Shaping a minibinder against a Mon2/Sec7/BIG1-like domain

Let's begin with the surface our binder covers: a stretch of neighbouring helices where leucines, valines and methionines lie among charged and polar side chains. It belongs to the Mon2/Sec7/BIG1-like dimerisation and cyclophilin-binding domain-containing protein from Pterygota. Every structure and outcome we discuss is computed, and none has been checked by experiment.

Here is the target: MASLPGNGIYVVQGEMAILLTAMRRGARWSQSHQDEENDILVRNFSDLKEVLNQIGDLRELEPIHFLGPFLEVIRSEETTGPVTTLALTSIIKFISYGLIDPGGKSVATAVESIADVVTHARFVGTDDASDGVVLMNILQVLRTLVMAQMAPLLST

And here is the starting minibinder: NQDVDIDELLKGYMKIFQDDLSEYVDELEERVAAGEDPEDNRERIAGVEDLMDQAQDLVDEADEVLAEQAQQ

Predicted complex (target, then binder):
Amino acid sequence: MASLPGNGIYVVQGEMAILLTAMRRGARWSQSHQDEENDILVRNFSDLKEVLNQIGDLRELEPIHFLGPFLEVIRSEETTGPVTTLALTSIIKFISYGLIDPGGKSVATAVESIADVVTHARFVGTDDASDGVVLMNILQVLRTLVMAQMAPLLST
Amino acid sequence: NQDVDIDELLKGYMKIFQDDLSEYVDELEERVAAGEDPEDNRERIAGVEDLMDQAQDLVDEADEVLAEQAQQ
């Protein structure tokens, strides 16, 4: 059984790398470093990378600060269904690994932001199968949020 | 933005999602009635309705938790 990271920084960094790679393959700017630097979605991840390099523990950040760049991918009208799906799966991982502590006060803002963004997700439709996968992952984000927020309250 | 409000907030978003899925089913049913890829679209409708059922199950589970808390 693989061990989970001791802090969340490595998890966030890994998800950033996966999503950036997928966005590059789908974008015409992927062959130009200057075009990539001007992409707001890419710049959001570059800014996050700098912040992550300067901290020792992900709990030093408010959750929205590491969630934001991924949520912007989900909100974007210019990304494809597969890219949107990857961002959704990243959000699922962050919730499932406990990177969004349900006991913190700023957690309510983060939960609301996630729920609002995923229920208003936008993307360039490519085919019905890819669109169906997006819908399934939106439900999974919401399920994961409910389980993370309500599991301590359930008597099992 | 309190923990109790989070549970009601999530339930609300689940219902918004269900409404969006229901509208999508209505659009797919119109395509079937128009003869557009009817077998494929019927399969898609079944898949979306399954997601709607799963969303409703999650709402029902959340309601059960909230009801138990109110009785404390």
């Amino acid at each position: 059984m693989a061990s989970l990271p001791g802090n969340g920084i490595y998890v966030v960094q890994g998800e950033m790398a996966i999503l950036l790679t997928a966005m590059r393959r789908g974008a015409r700017w992927s062959q130009s470093h200057q075009d990539e630097e001007n992409d707001i979605l890419v710049r959001n991840f570059s800014d996050l990378k700098e912040v992550l390099n300067q901290i020792g523990d992900l709990r030093e950040l408010e959750p929205i600060h590491f969630l934001g760049p991924f949520l912007e991918v989900i909100r974007s009208e210019e990304t494809t269904g597969p890219v949107t799906t990857l961002a959704l799966t990243s959000i699922i991982k962050f919730i499932s690994y406990g990177l969004i502590d349900p006991g913190g006060k700023s957690v309510a803002t983060a939960v609301e932001s996630i729920a609002d963004v995923v229920t208003h997700a936008r993307f360039v439709g490519t085919d019905d199968a890819s669109d169906g996968v997006v819908l399934m992952n939106i439900l999974q984000v919401l399920r994961t949020l409910v389980m993370a927020q309500m599991a301590p309250l359930l008597s099992t | 933005n309190q923990d109790v409000d989070i549970d009601e907030l999530l339930k609300g978003y689940m219902k918004i999602f269900q409404d969006d899925l229901s509208e999508y089913v209505d659009e797919l049913e119109e395509r079937v009635a128009a003869g557009e890829d009817p077998e494929d679209n019927r399969e898609r409708i079944a898949g979306v309705e399954d997601l709607m059922d799963q969303a409703q199950d999650l709402v029902d589970e959340a309601d059960e938790v909230l009801a138990e808390q109110a009785q404390q």

The binder has 72 residues and lays two helices across this surface. Every residue I mention with a number above 100 belongs to the target, and the rest belong to the binder. We compare each mutant with the template, meaning the best design so far, and carry its mutations forward only if it does better.

1. We start with L58→Y, A62→S and V65→I, a mutant predicted to perform worse than the template. In the second helix, L58 lies against the target's L142, R143 and V146, whereas tyrosine keeps only R143. S62 grazes M150, and I65 meets it as valine does. Losing leucine's hydrophobic contacts is a plausible cause, though we cannot separate the mutations. The template stays.

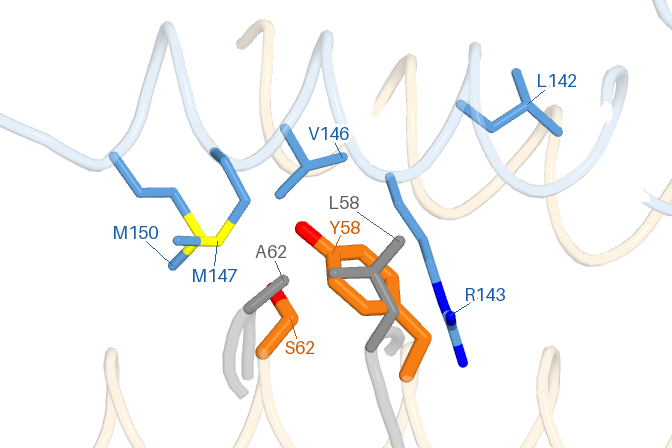
L58→Y and A62→S near target L142, R143, V146 and M150, with old side chains gray, new ones orange and target residues blue. Dashes in these pictures mark polar contacts in a single prediction; the text goes by what most predictions agree on, which may be fewer bonds.

2. For M14→T, in the first helix, our calculations indicate more favorable complex formation. Methionine rests against the target's L142, while the shorter threonine hardly reaches it. No new contact explains the gain, although a compact side chain may be easier to accommodate here. This mutant becomes the template.

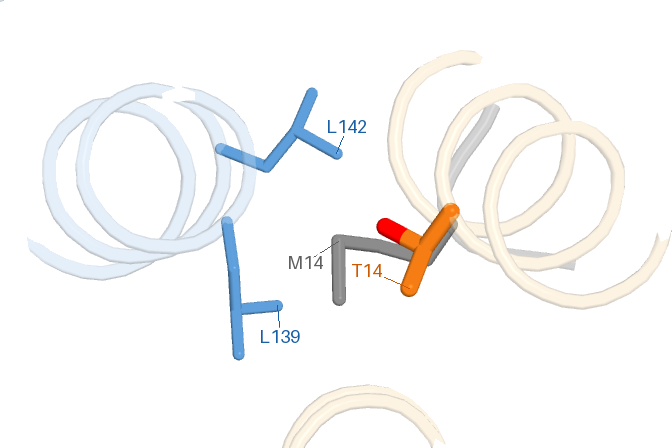
M14→T beside target L139 and L142.

3. With Q54→Y, the binder is predicted to hold the target less firmly. Glutamine, in the second helix, touches L139 and hydrogen-bonds to R143. Tyrosine touches both but bonds to Q140 instead. Elsewhere, E61 gains a salt bridge to R143 and L51 reaches L139, while F17 trades L142 for T119. The new contacts apparently fail to repay the lost ones, so we keep glutamine.

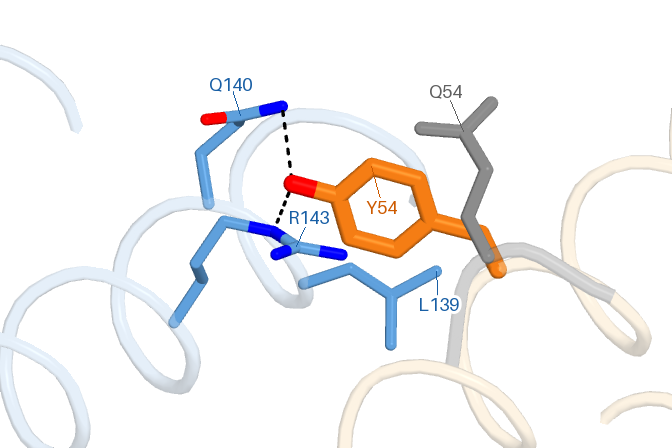
Q54→Y with target L139, Q140 and R143.

4. The Y13→E mutant performs far worse than the template in the predictions. From the first helix, tyrosine covers A115, D116 and T119 and hydrogen-bonds to D116. With glutamate, the binder cannot be placed reliably. Probably both the missing ring and a negative charge beside the target's aspartate count against it. Y13 stays.

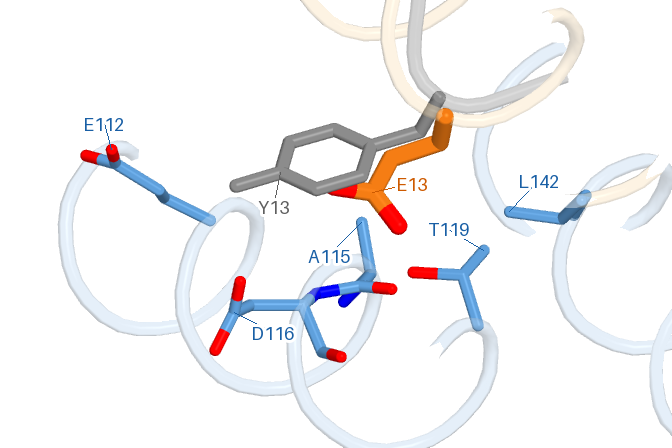
Y13→E laid onto the template's pose, near target E112, A115, D116 and T119.

5. Next is F17→L, which we calculate to strongly disfavor complex formation. This first-helix phenylalanine spans a hydrophobic patch made of L135, I138, L139 and L142. Leucine reaches only I138 and L139. Being hydrophobic seems insufficient here without the breadth of a ring, and we retain F17.

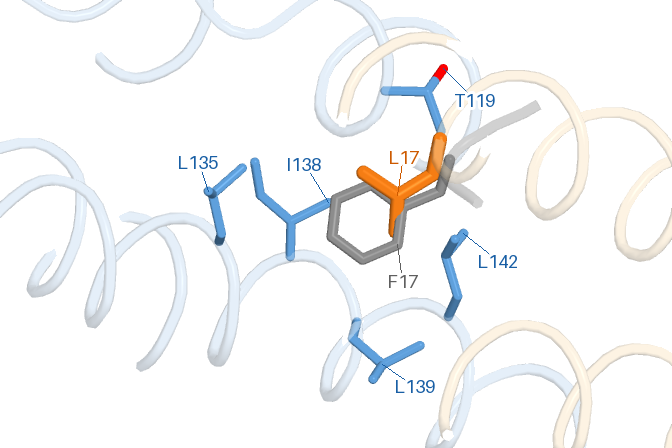
F17→L among target L135, I138, L139 and L142.

6. With L51→V, the modelled binder holds the target about as firmly as before. Leucine, in the second helix, contacts L135 and M136, while valine contacts L139. Around it, L21 gains F123 and Q54 gains M136, but F17 loses L142 and Y24 loses L135. These exchanges appear to balance, leaving the template unchanged.

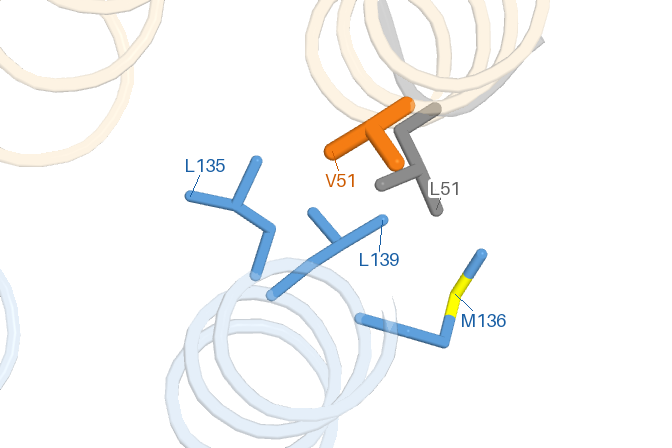
L51→V beside target L135, M136 and L139.

7. Now take F17→D, whose predicted performance falls far below the template's. Of the patch that phenylalanine covers, aspartate only brushes L139. The binder shifts, bringing V4 against A108 and Q149 while I6, L9 and L10 each give up a contact. A small, charged group is presumably costly to bury among leucines. We set it aside.

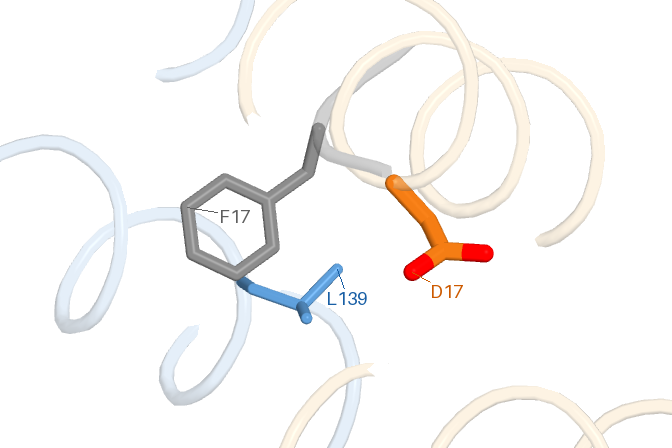
F17→D near target L139, with the template laid onto the new pose.

8. For D3→V, the calculations indicate much less favorable complex formation. Neither side chain, near the beginning of the first helix, makes a lasting contact with the target, yet the binder shifts position. The contacts do not explain this result, and the template stands.

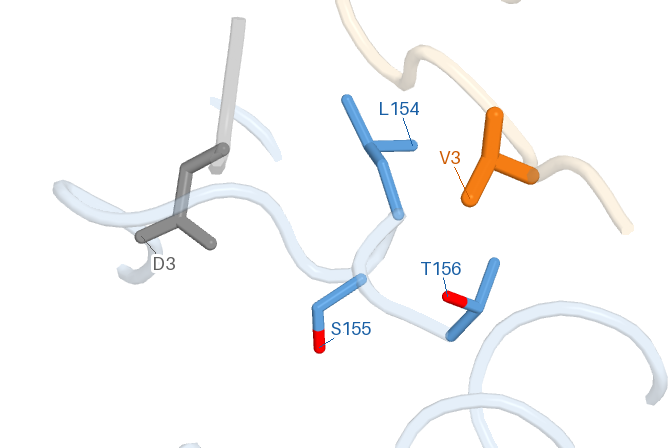
D3→V with target L154, S155 and T156, the template laid onto the new pose.

9. With L58→F, we expect a far weaker hold on the target. Leucine fits against L142, R143 and V146, but the phenylalanine mutant has no dependable placement. Recall that tyrosine here is also part of a poorer mutant. We can infer that this site suits a branched aliphatic side chain better than a rigid ring. L58 remains.

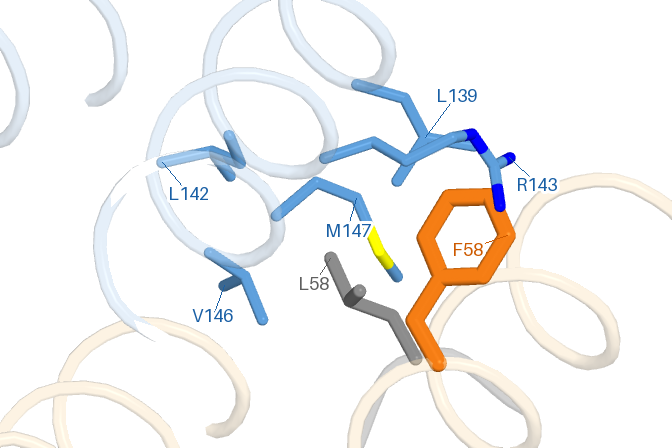
L58→F laid onto the template's pose, near target L142, R143 and V146.

10. The A62→I mutant is predicted to perform better than the template. Alanine, one helical turn beyond L58, has no consistent partner on the target. Isoleucine reaches V146, which L10 and L58 already touch, so it probably extends an existing hydrophobic cluster. We carry I62 forward alongside T14.

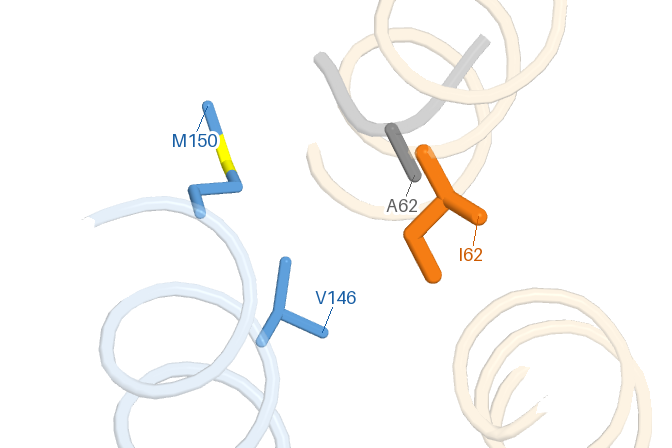
A62→I beside target V146 and M150.

11. Together, F17→M, R44→H and L58→Q are calculated to strongly disfavor the complex. In the template, F17 and L58 cover hydrophobic surface, and R44, in the second helix, forms a salt bridge with D128. The mutant's arrangement is too uncertain to read. It loses a ring, a reliable positive charge and a nonpolar side chain, and any of these could matter. We keep none of the mutations.

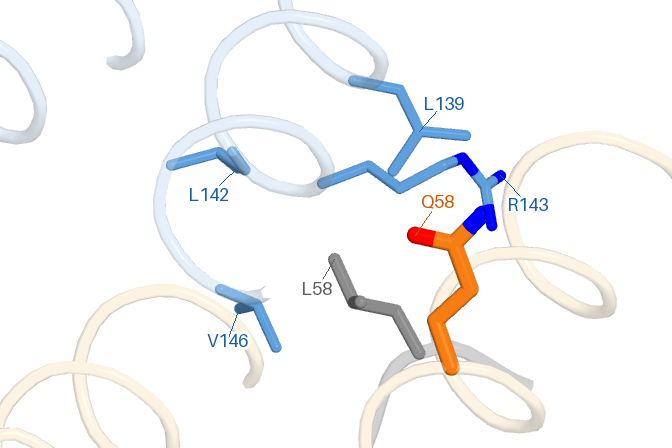
L58→Q laid onto the template's pose, near target L139, L142, R143 and V146.

12. With L9→F, the binder is predicted to hold the target far less firmly. Leucine, in the first helix, leans on E112, while phenylalanine leaves us without a trustworthy model of the complex. The ring may be too bulky for the space between the helices, though we have no contacts to confirm that. The template is unchanged.

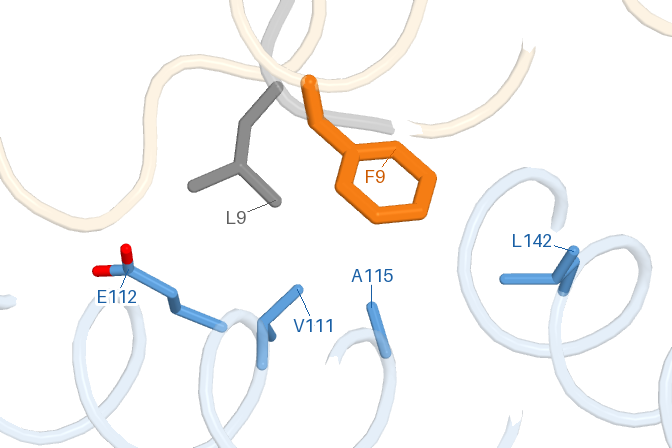
L9→F laid onto the template's pose, near target V111, E112 and A115.

13. Combining I6→L, T14→V and R44→Y gives computed performance on par with the template. L6 keeps isoleucine's contacts with A108 and Q149, and V14 meets L142 more fully than threonine does. Y44 still touches D128 but cannot form the salt bridge. That bridge may be dispensable, unless the other mutations compensate for it. We stay with the template.

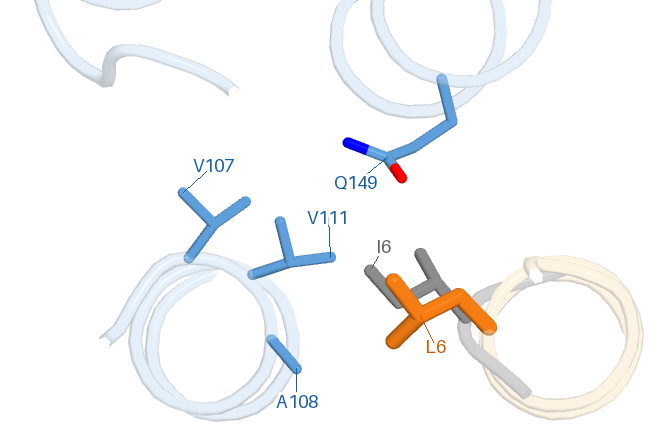
I6→L among target V107, A108, V111 and Q149.

14. For D3→Q, D7→L and L9→M, all in the first helix, our calculations indicate more favorable complex formation. Where D3 has no stable contact, glutamine hydrogen-bonds to the backbone of P102 and touches P152 and L153. D7 only skims Q149, whereas leucine lies against V146, Q149 and M150. M9 keeps E112 and adds V111. The unchanged Q2 now bonds to the backbone of P102 and G104 and meets V107. This end of the binder seems more fully engaged, but the credit belongs to the set, which enters the template together.

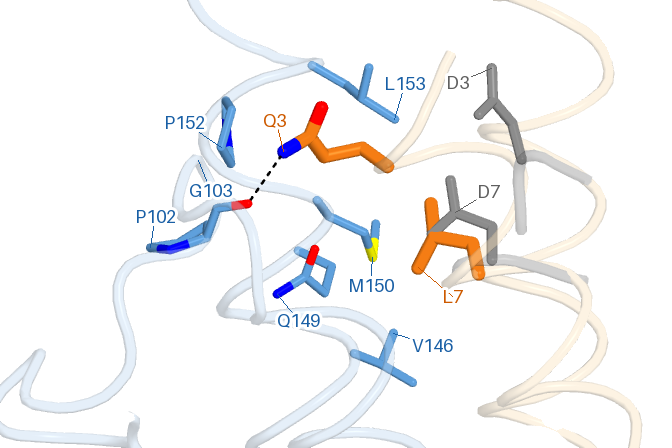
D3→Q and D7→L near target P102, V146, Q149, M150, P152 and L153, with the preceding template laid onto the new pose.

15. With Y24→E, the modelled hold on the target is far weaker. Tyrosine, further along the first helix, rests on L135. The mutant binder sits differently, with its glutamate close to D128. Lost hydrophobic contact and repulsion between negative charges are both likely contributors, so Y24 stays.

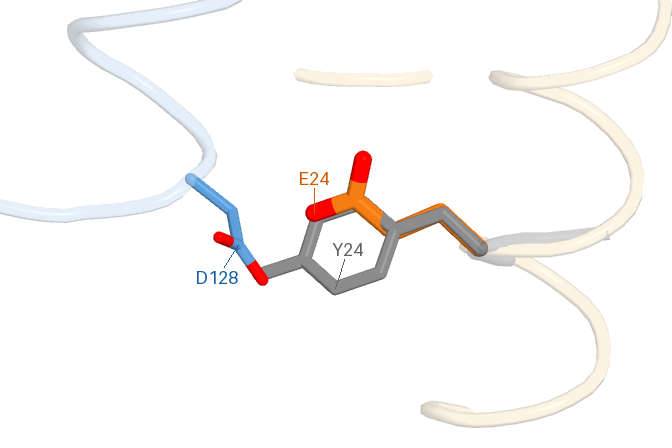
Y24→E beside target D128, with the template laid onto the new pose.

16. The mutant carrying Q2→G, L7→F and I62→W is predicted to perform far worse than the template. Glycine loses Q2's hydrogen bonds to the target loop, and Q3 lets go of P102 and P152. F7 exchanges V146 for L153, while W62 still touches V146. Release of the loop could explain the drop, but so could the larger rings. Nothing carries forward.

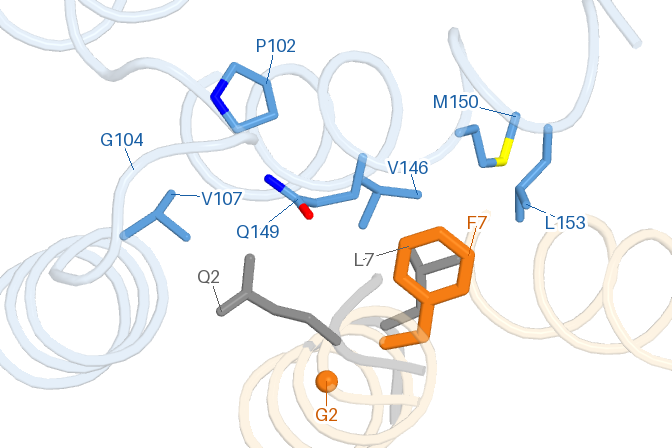
L7→F and Q2→G with target P102, G104, V107, V146, Q149, M150 and L153.

17. We calculate Q69→M to be roughly neutral toward complex formation. Near the end of the second helix, either side chain lies against L153. Meanwhile, Q2 loses its bond to P102 and Q3 its contact with P152. Extra hydrophobicity at this edge seems to bring no net benefit, and we keep Q69.

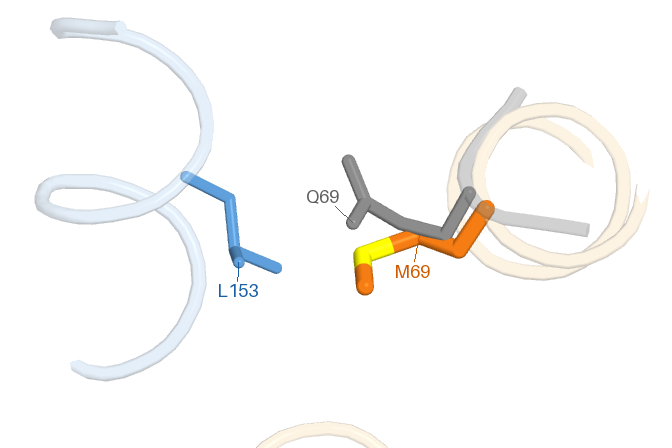
Q69→M beside target L153.

18. With T14→V, F17→Y and D20→N, the binder is expected to hold the target about as firmly. V14 again moves closer to L142. Y17 preserves the ring's contacts with I138, L139 and L142, and now meets L135 through a backbone hydrogen bond. D20 scarcely reaches T119, whereas asparagine bonds to its backbone and touches F123. Another aromatic residue thus appears acceptable at position 17, at least in this company. The template stands.

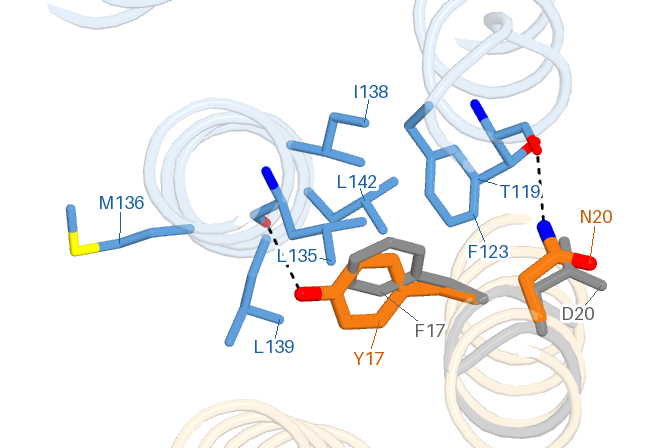
F17→Y and D20→N near target T119, F123, L135, I138, L139 and L142.

19. The combination of Q2→R, D20→N and Q69→E is predicted to perform on par with the template. Arginine gives up Q2's contacts with P102, G104 and V107. N20 again bonds to the backbone of T119, and E69 touches L153 as glutamine does. Either gain and loss cancel, or Q2's contacts matter only modestly. We retain the template.

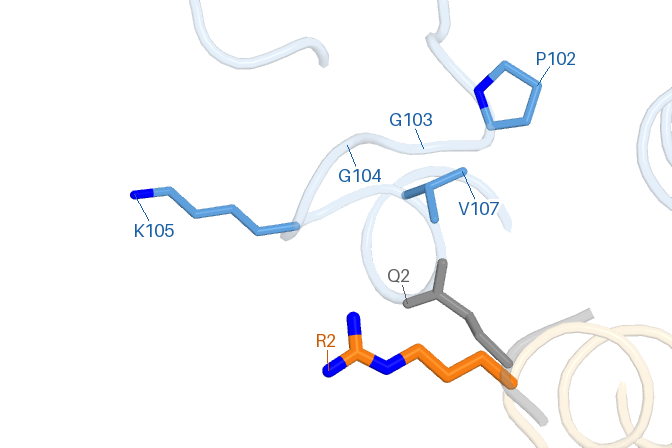
Q2→R near target P102, G103, G104, K105 and V107.

Our best design overall is therefore mutant 14, which carries D3→Q, D7→L, L9→M, M14→T and A62→I. It is predicted to do far better than the starting binder, and its interface is modelled with confidence.

Here is its sequence: NQQVDILEMLKGYTKIFQDDLSEYVDELEERVAAGEDPEDNRERIAGVEDLMDQAQDLVDEIDEVLAEQAQQ

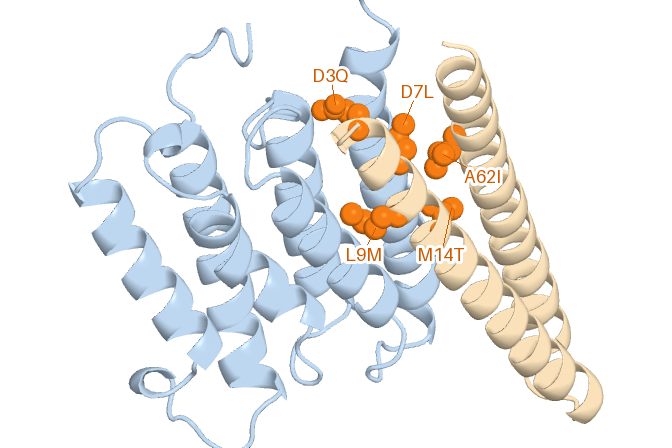
The whole final complex, with the target pale blue, the binder pale orange and the side chains that differ from the start as orange spheres.

So what does this target want from a binder? The predictions favor a row of aromatic side chains along the first helix: tyrosine at 13 to hydrogen-bond with D116, a ring at 17 to span the patch around I138 and L139, and tyrosine at 24 against L135. Beside them, compact threonine does better than methionine at 14. On the second helix, they favor glutamine at 54 to pair with R143, and leucine at 58 and isoleucine at 62 around V146. Glutamine at 3, leucine at 7 and methionine at 9 are favored as a group, extending the hydrophobic face formed by I6 and L10 and reaching the target's loop.

The predictions leave some freedom at 51 and 69. They argue against acidic residues at 13, 17 and 24, against shrinking the side chain at 17, and against phenylalanine at 9 or 58 or tyrosine at 54. On this surface, they favor matching the shape of each side chain to its own site, with broad rings in some places and aliphatic chains in others.